A binder for this site on the bacterial ribonuclease VapC must cover a long, mostly helical surface where greasy and aromatic side chains lie among polar and charged ones. Burying the first kind releases water, but burying the second is costly unless the binder supplies a partner.

Target sequence: MMRVMLDTSAYSAFMRGHPELAHALQQADEIYLNAVIVGELLAGFMRGKYRKKNQLELQQFLASPRVSIVDINEETAERYAVILDALWKAGTPIPTNDIWIAASAMQHGCRLLSADAHYQKVGQIIVGHFEAS

Starting design, a 72-residue minibinder: DAFPYFMLRSMLKSFKAMRKLLEKMIKGEDSKEGKKALKKELKELDKDTKETQKFYEEAKKEYEKEIEEKEQ

The two are predicted to dock like this:
Amino acid sequence: MMRVMLDTSAYSAFMRGHPELAHALQQADEIYLNAVIVGELLAGFMRGKYRKKNQLELQQFLASPRVSIVDINEETAERYAVILDALWKAGTPIPTNDIWIAASAMQHGCRLLSADAHYQKVGQIIVGHFEAS
Amino acid sequence: DAFPYFMLRSMLKSFKAMRKLLEKMIKGEDSKEGKKALKKELKELDKDTKETQKFYEEAKKEYEKEIEEKEQ
Repeated sequence: MMRVMLDTSAYSAFMRGHPELAHALQQADEIYLNAVIVGELLAGFMRGKYRKKNQLELQQFLASPRVSIVDINEETAERYAVILDALWKAGTPIPTNDIWIAASAMQHGCRLLSADAHYQKVGQIIVGHFEAS
Repeated sequence: DAFPYFMLRSMLKSFKAMRKLLEKMIKGEDSKEGKKALKKELKELDKDTKETQKFYEEAKKEYEKEIEEKEQ
């Protein structure tokens, strides 16, 4: 069972045809997002040029049987607290939304696909880092 | 369009739940330094929630306008 989570950077790269992400999603059994990721995508679309096109594409992506939006709950918060404490002790803070995304990935045993170097500071998760083109 | 309105509404519900979870963590935190760090995280969440609320209101207006036009 291969589970991946996409942050905003990974979703955008996939939609642009990034070959590493196309391959990774083809291999994945389950593809996860959480409320933070979806919220960031929609906010970006509202500020952007191709709002209606981007909204339709996300709607179609979320309709795929392998794609799920996972809940943020007390189990997520427990992992959030562990990650935040570790980052604080290391002196390497990252934005709060990135901690919630990392906590969801930890909770569900996902490899987090991201171009964001922030996640390299989070030792509790496996990061599938890629270079944005 | 209905999709952005309903999705943003759902996201705001999730942000409200996240806020409650952070408040619970703050209440259970014994150290002064830990409380300060968690309160900083809560302020960041409130800022993001406020921005998302603005986009939700915009999407709501667009959806209501669409419904109104169809009923005419």

The structures and binding effects described here come from computation, so they are plausible estimates rather than measurements. Each variant is built on, and compared with, the best design so far, called the template. Edited residues always belong to the binder, and the residues they touch belong to the target.

## Variant 1: A37V

Ala37, in the binder's second helix, makes no steady contact with the target. Changing it to valine is predicted to strengthen binding. Val37 rests against Leu84 and Trp88, probably because its branched side chain reaches a hydrophobic patch that a methyl group cannot. A37V enters the template.

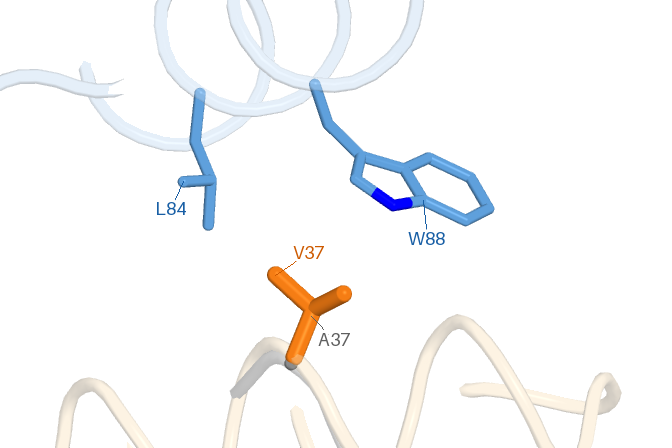
A37V near Leu84 and Trp88, with the old side chain gray, the new one orange and target residues blue. Only one of the repeated predictions is pictured each time, with dashes for its possible hydrogen bonds; the text follows the consensus of the predictions, so the two can differ.

## Variant 2: L45N

Leu45, further along that helix, only grazes Thr96. Asparagine here is predicted to weaken binding. Asn45 finds no steady partner, and the binder's Met11 and Phe15 lose contacts with the target's Ala35, Val36 and Val38. Leucine may therefore support the packing of the binder's own helices. The template keeps it.

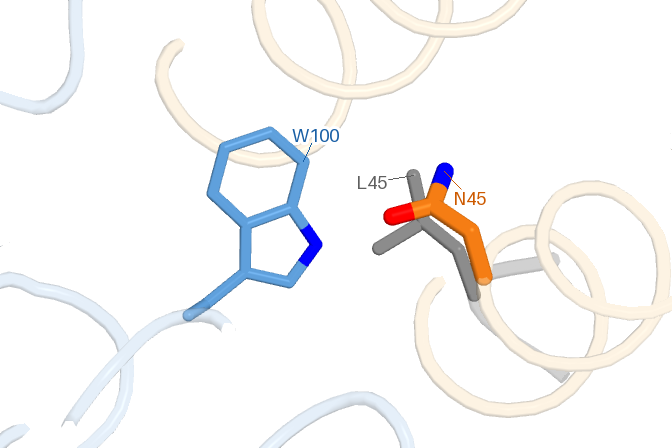
L45N beside the target's Trp100.

## Variant 3: F3Y+E33A

Phe3, early in the first helix, lies against Gln55, Leu58, Gln59 and Leu62, while Glu33 in the second touches Trp88. The pair is predicted to weaken binding greatly and is dropped. Ala33 still reaches Trp88, but Tyr3 holds no steady contact. A hydroxyl may be unwelcome beside the target's leucines, although neither edit is tested alone.

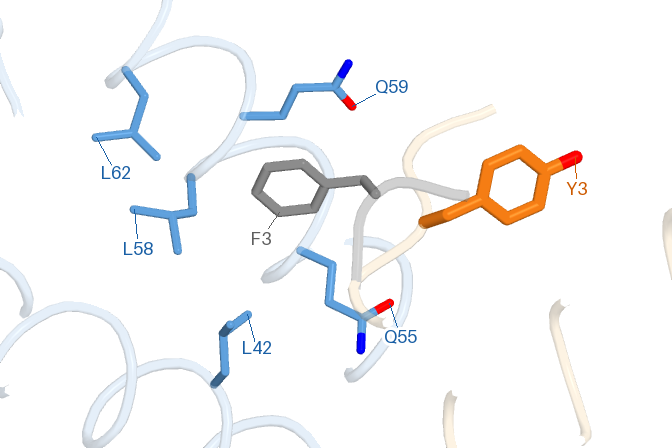
F3Y with the target's Leu42, Gln55, Leu58, Gln59 and Leu62.

## Variant 4: M7F+E33W+E41F

Met7, in the first helix, brushes Val38, Leu42, Leu62 and Ile69, and Glu33 touches Trp88. Glu41, in the second helix, hydrogen-bonds to Tyr80 and Thr96 and leans on Leu84. A large predicted weakening of binding follows, so the template stands. Phe7 presses more closely on the same neighbors, Trp33 meets Trp88, and Phe41 contacts Tyr80 and Thr96 without hydrogen bonds. Meanwhile, the binder's Phe3 and Phe15 lose contacts, suggesting that the added bulk disturbs the overall fit.

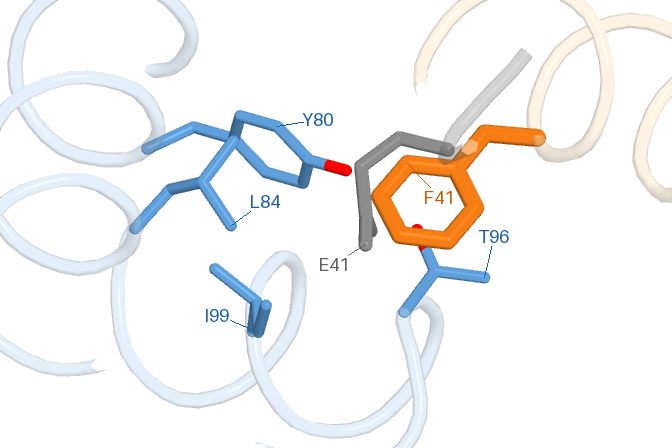
E41F among the target's Tyr80, Leu84, Thr96 and Ile99.

## Variant 5: F15L+L21H+E41V

In the first helix, Phe15 touches Val36, and Leu21 lies on Asn73, Glu74 and Ala77. Glu41 bonds to Tyr80 and Thr96. These edits are predicted to weaken binding severely and are discarded. No reliable bound arrangement emerges, so contacts cannot show which edit is responsible.

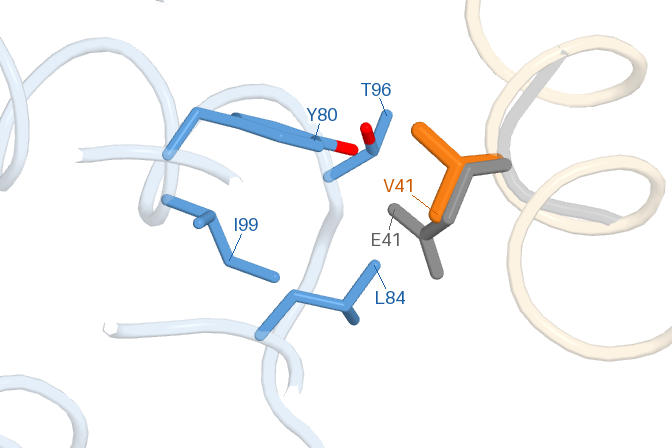
E41V overlaid on the template's pose, near the target's Tyr80, Leu84, Thr96 and Ile99.

## Variant 6: D1S+F15Y+E41Y

Asp1, at the binder's tip, skims Gln55. Phe15 touches Val36, and Glu41 bonds to Tyr80 and Thr96. Together the edits are predicted to strengthen binding, and all are carried forward. Ser1 has no steady contact, and Tyr15 lightly touches Ala35, Val36, Gly39 and Glu40. Tyr41 covers Leu84, Thr96 and Ile99 and hydrogen-bonds to the Ile94 backbone, which phenylalanine cannot do with its side chain. Retaining a polar group may help, but the credit cannot be divided.

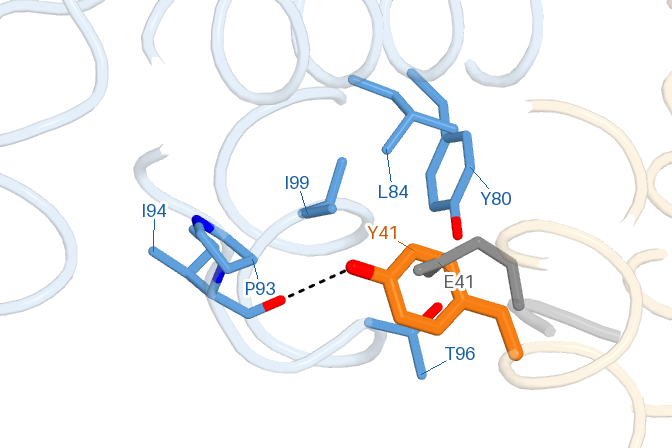
E41Y with the target's Tyr80, Leu84, Ile94, Thr96 and Ile99.

## Variant 7: E33M

Glu33 lies against Trp88. Methionine is predicted to leave binding essentially unchanged, and the template retains glutamate. Met33 makes the same contact, which suggests that it depends little on charge.

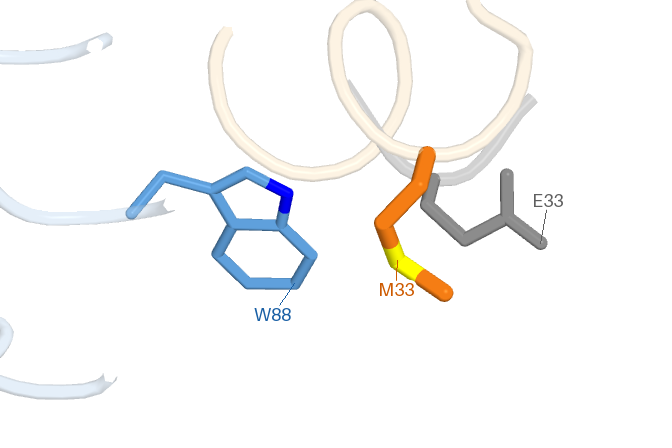
E33M beside the target's Trp88.

## Variant 8: M11T+L21Y

Met11, in the first helix, contacts Ala35, Val38 and Gly39, while Leu21 meets Asn73, Glu74, Ala77 and Trp100. The prediction is stronger binding, and both edits join the template. Tyr21 keeps leucine's partners and adds a hydrogen bond to the Glu74 backbone. Thr11 touches the target only lightly, and the binder's Met7 loses contacts. A ring may suit this partly polar patch, though its effect is not separated from that of Thr11.

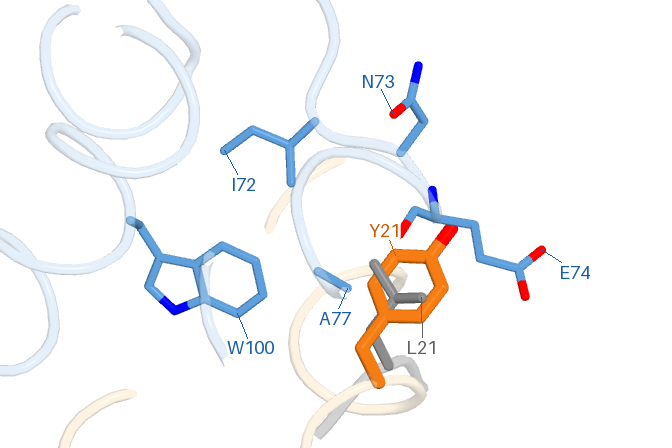
L21Y with the target's Ile72, Asn73, Glu74, Ala77 and Trp100.

## Variant 9: F3Q+M18R

Phe3 sits against Gln55, Leu58, Gln59 and Leu62. Met18, in the first helix, nestles among Val36, Ile72 and Trp100. Binding is predicted to weaken sharply, and neither edit is kept. The variant has no dependable pose, plausibly because both edits bring strongly polar groups to hydrophobic surfaces.

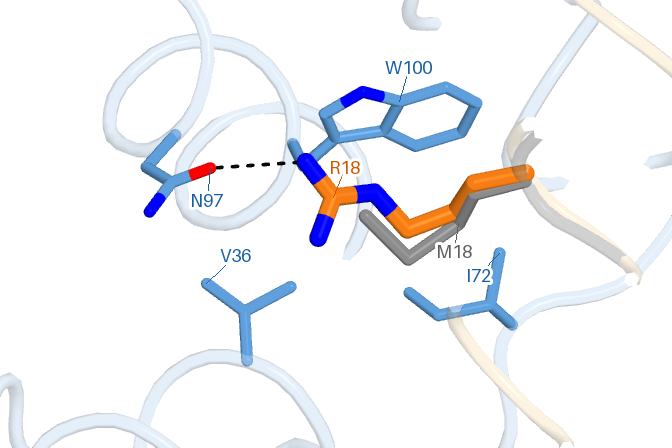
M18R near the target's Val36, Ile72, Asn97 and Trp100.

## Variant 10: P4E+L8M+M18F

Along the first helix, Pro4 touches Gln55, Leu8 touches Leu42, and Met18 meets Val36, Ile72 and Trp100. This combination is predicted to weaken binding greatly and is set aside. The binder adopts a different pose in which none of the new residues makes steady contact. A rigid ring may fit poorly where flexible methionine sits, but the other edits could equally cause the shift.

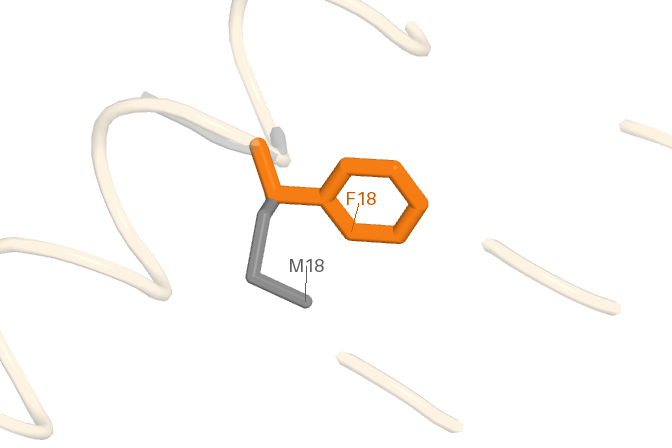
M18F, with the old binder overlaid on the new pose and no target residue close enough to draw.

## Variant 11: Y41E+D48N

Tyr41 covers Leu84, Thr96 and Ile99 and bonds to the Ile94 backbone. Asp48, in the second helix, hydrogen-bonds to Asn97. The pair is predicted to strengthen binding and enters the template. Glu41 again bonds to Tyr80 and Thr96, packing against both and Leu84, while Asn48 keeps the Asn97 bond. Elsewhere, the binder's Thr11 bonds to the Ala35 backbone, and its Met7 regains Val38 and Leu42. Both helices may be better seated, and the gain in variant 6 need not have come from Tyr41.

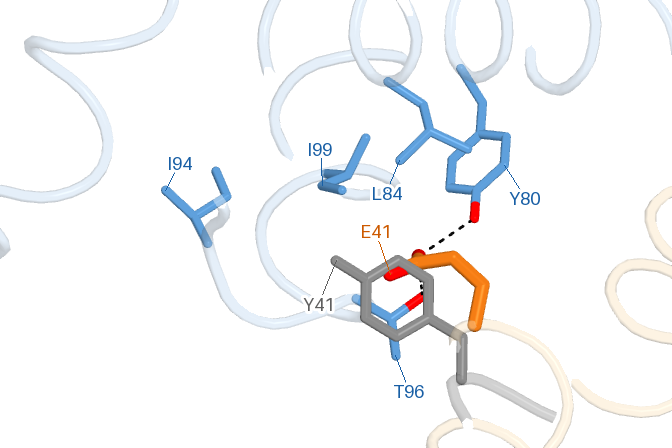
Y41E with the target's Tyr80, Leu84, Ile94, Thr96 and Ile99.

## Variant 12: L22Q+N48D

Leu22, in the first helix, touches Tyr80, and Asn48 bonds to Asn97. Predicted binding hardly moves, so the template stays. Gln22 contacts Tyr80 and hydrogen-bonds to Trp100, and Asp48 keeps the Asn97 bond. Packing lost at the binder's Thr11, Met25 and Val37 may offset the gains.

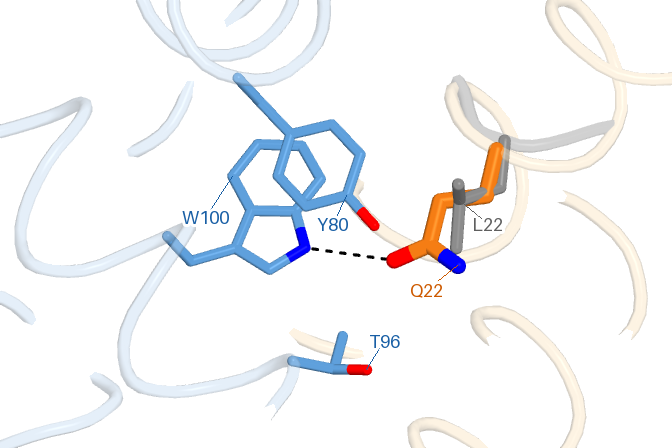
L22Q near the target's Tyr80, Thr96 and Trp100.

## Variant 13: S14D+Y21R+N48D

Ser14, in the first helix, grazes Ala35 and Ile72. Tyr21 covers Asn73, Glu74, Ala77 and Trp100, and Asn48 bonds to Asn97. The set is predicted to weaken binding drastically and is not retained. No trustworthy pose results. Since earlier designs tolerate Asp48, the likelier cause is new charge near hydrophobic surface at position 14 or 21.

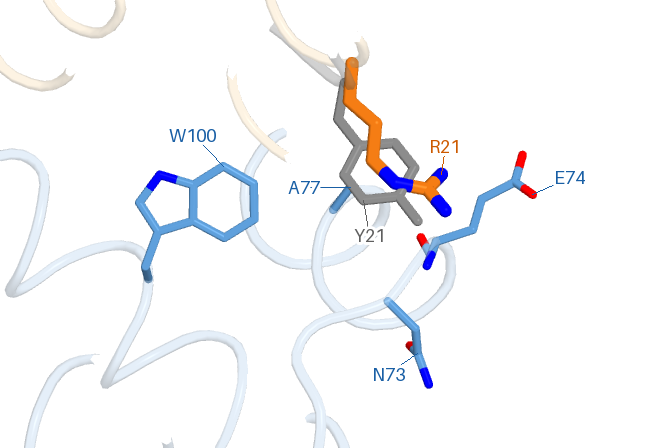
Y21R overlaid on the template's pose, beside the target's Asn73, Glu74, Ala77 and Trp100.

## Variant 14: E44Q

Glu44, in the second helix, contacts Pro95 and Thr96 and hydrogen-bonds to the Thr96 backbone. Glutamine makes little difference to predicted binding and is not adopted. Gln44 loses Pro95 but preserves both interactions with Thr96, so the charge appears dispensable.

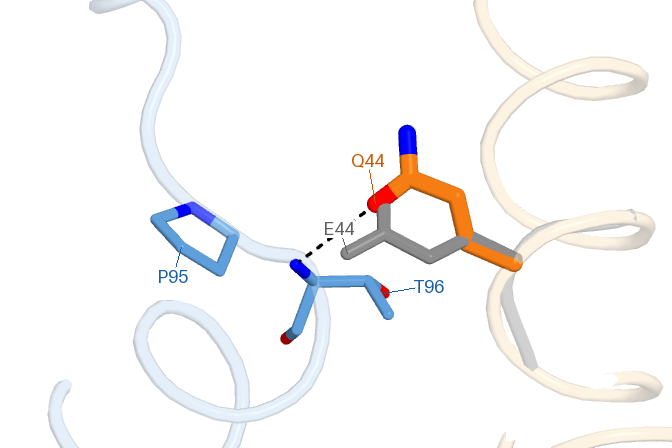
E44Q beside the target's Pro95 and Thr96.

## Variant 15: Y21F+E33M+E44K

Tyr21 and Glu44 bond to the backbones of Glu74 and Thr96, respectively, and Glu33 touches Trp88. Binding is predicted to stay about level, leaving the template as it is. Phe21 keeps the ring's packing, Met33 meets Trp88, and Lys44 touches Thr96. Both backbone bonds disappear, suggesting that neither is essential.

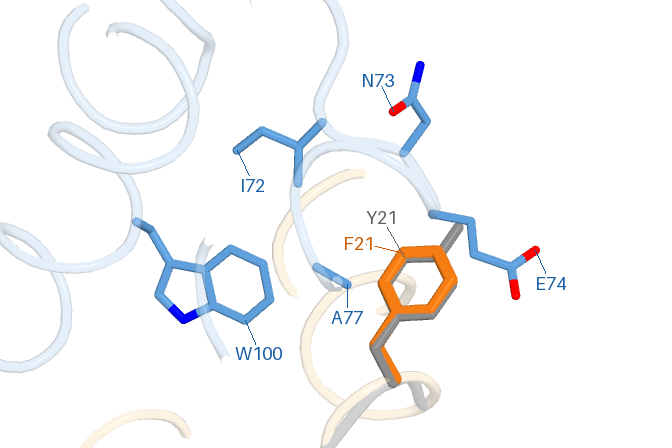
Y21F with the target's Ile72, Asn73, Glu74, Ala77 and Trp100.

## Variant 16: E41D+E58I+A59L

Glu41 bonds to Tyr80 and Thr96. Late in the second helix, Glu58 touches Met46 and forms a salt bridge with Arg51, while Ala59 skims Met46. No clear change in binding is predicted, and the edits are not kept. The shorter Asp41 bonds only to Tyr80. Ile58 and Leu59 both rest on Met46, perhaps compensating for the lost hydrogen bond and salt bridge.

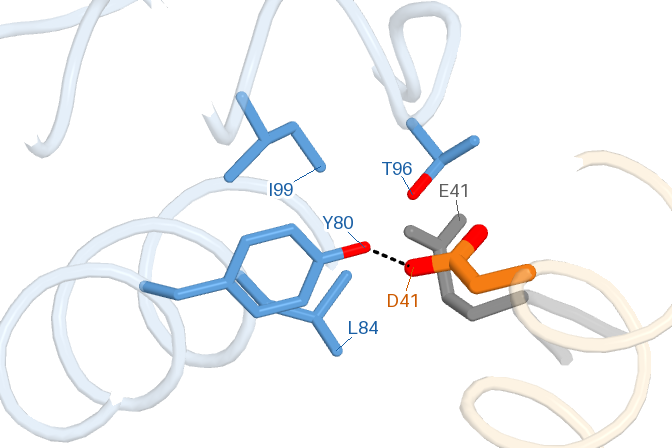
E41D with the target's Tyr80, Leu84, Thr96 and Ile99.

## The final design

Variant 11 is the best overall, differing from the start by D1S+M11T+F15Y+L21Y+A37V+D48N. It is predicted to bind far more strongly, with a confidently modelled interface.

Final sequence: SAFPYFMLRSTLKSYKAMRKYLEKMIKGEDSKEGKKVLKKELKELDKNTKETQKFYEEAKKEYEKEIEEKEQ

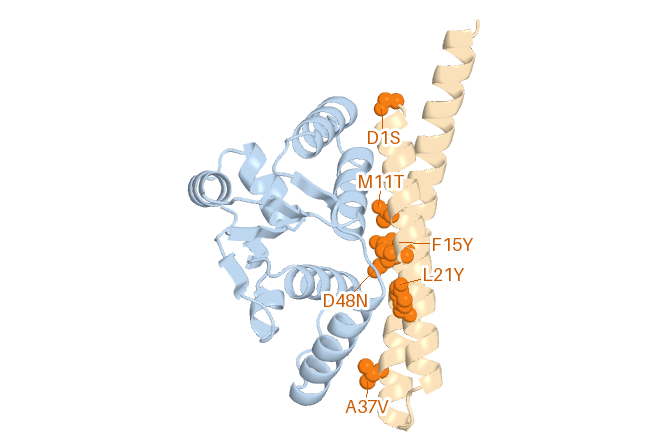
The final complex, with the target pale blue, the binder pale orange and side chains that differ from the start as orange spheres.

## What this target wants

On the binder's first helix, the predictions favor hydrophobic anchors: Phe3 against the target's Leu58 and Leu62, Met7 and Leu8 against Leu42, Met18 among Val36, Ile72 and Trp100, and Met25 against Tyr80. Position 21 suits an aromatic ring over Ala77 and Trp100, with the hydroxyl apparently optional. The binder's Thr11 adds hydrogen bonds to the Ala35 and Gly39 backbones, and its Tyr15 bonds to Asn97.

On the second helix, they favor valine at 37 against the target's Leu84 and Trp88, leucine at 45, and hydrogen-bonding side chains at 41 and 48, with Glu41 engaging Tyr80 and Thr96 and asparagine or aspartate at 48 engaging Asn97. The binder's Phe55 covers the target's Ala43, Met46 and Arg47 throughout the improved design's far end, while peripheral salt bridges reach Arg51 and Glu74. Positions 33 and 44 appear tolerant.

The predictions disfavor asparagine at 45. On less direct evidence from combined edits, they also argue against replacing Phe3 or Met18, adding charge at 14 or 21, putting a purely hydrophobic side chain at 41, and introducing several bulky hydrophobic rings at once.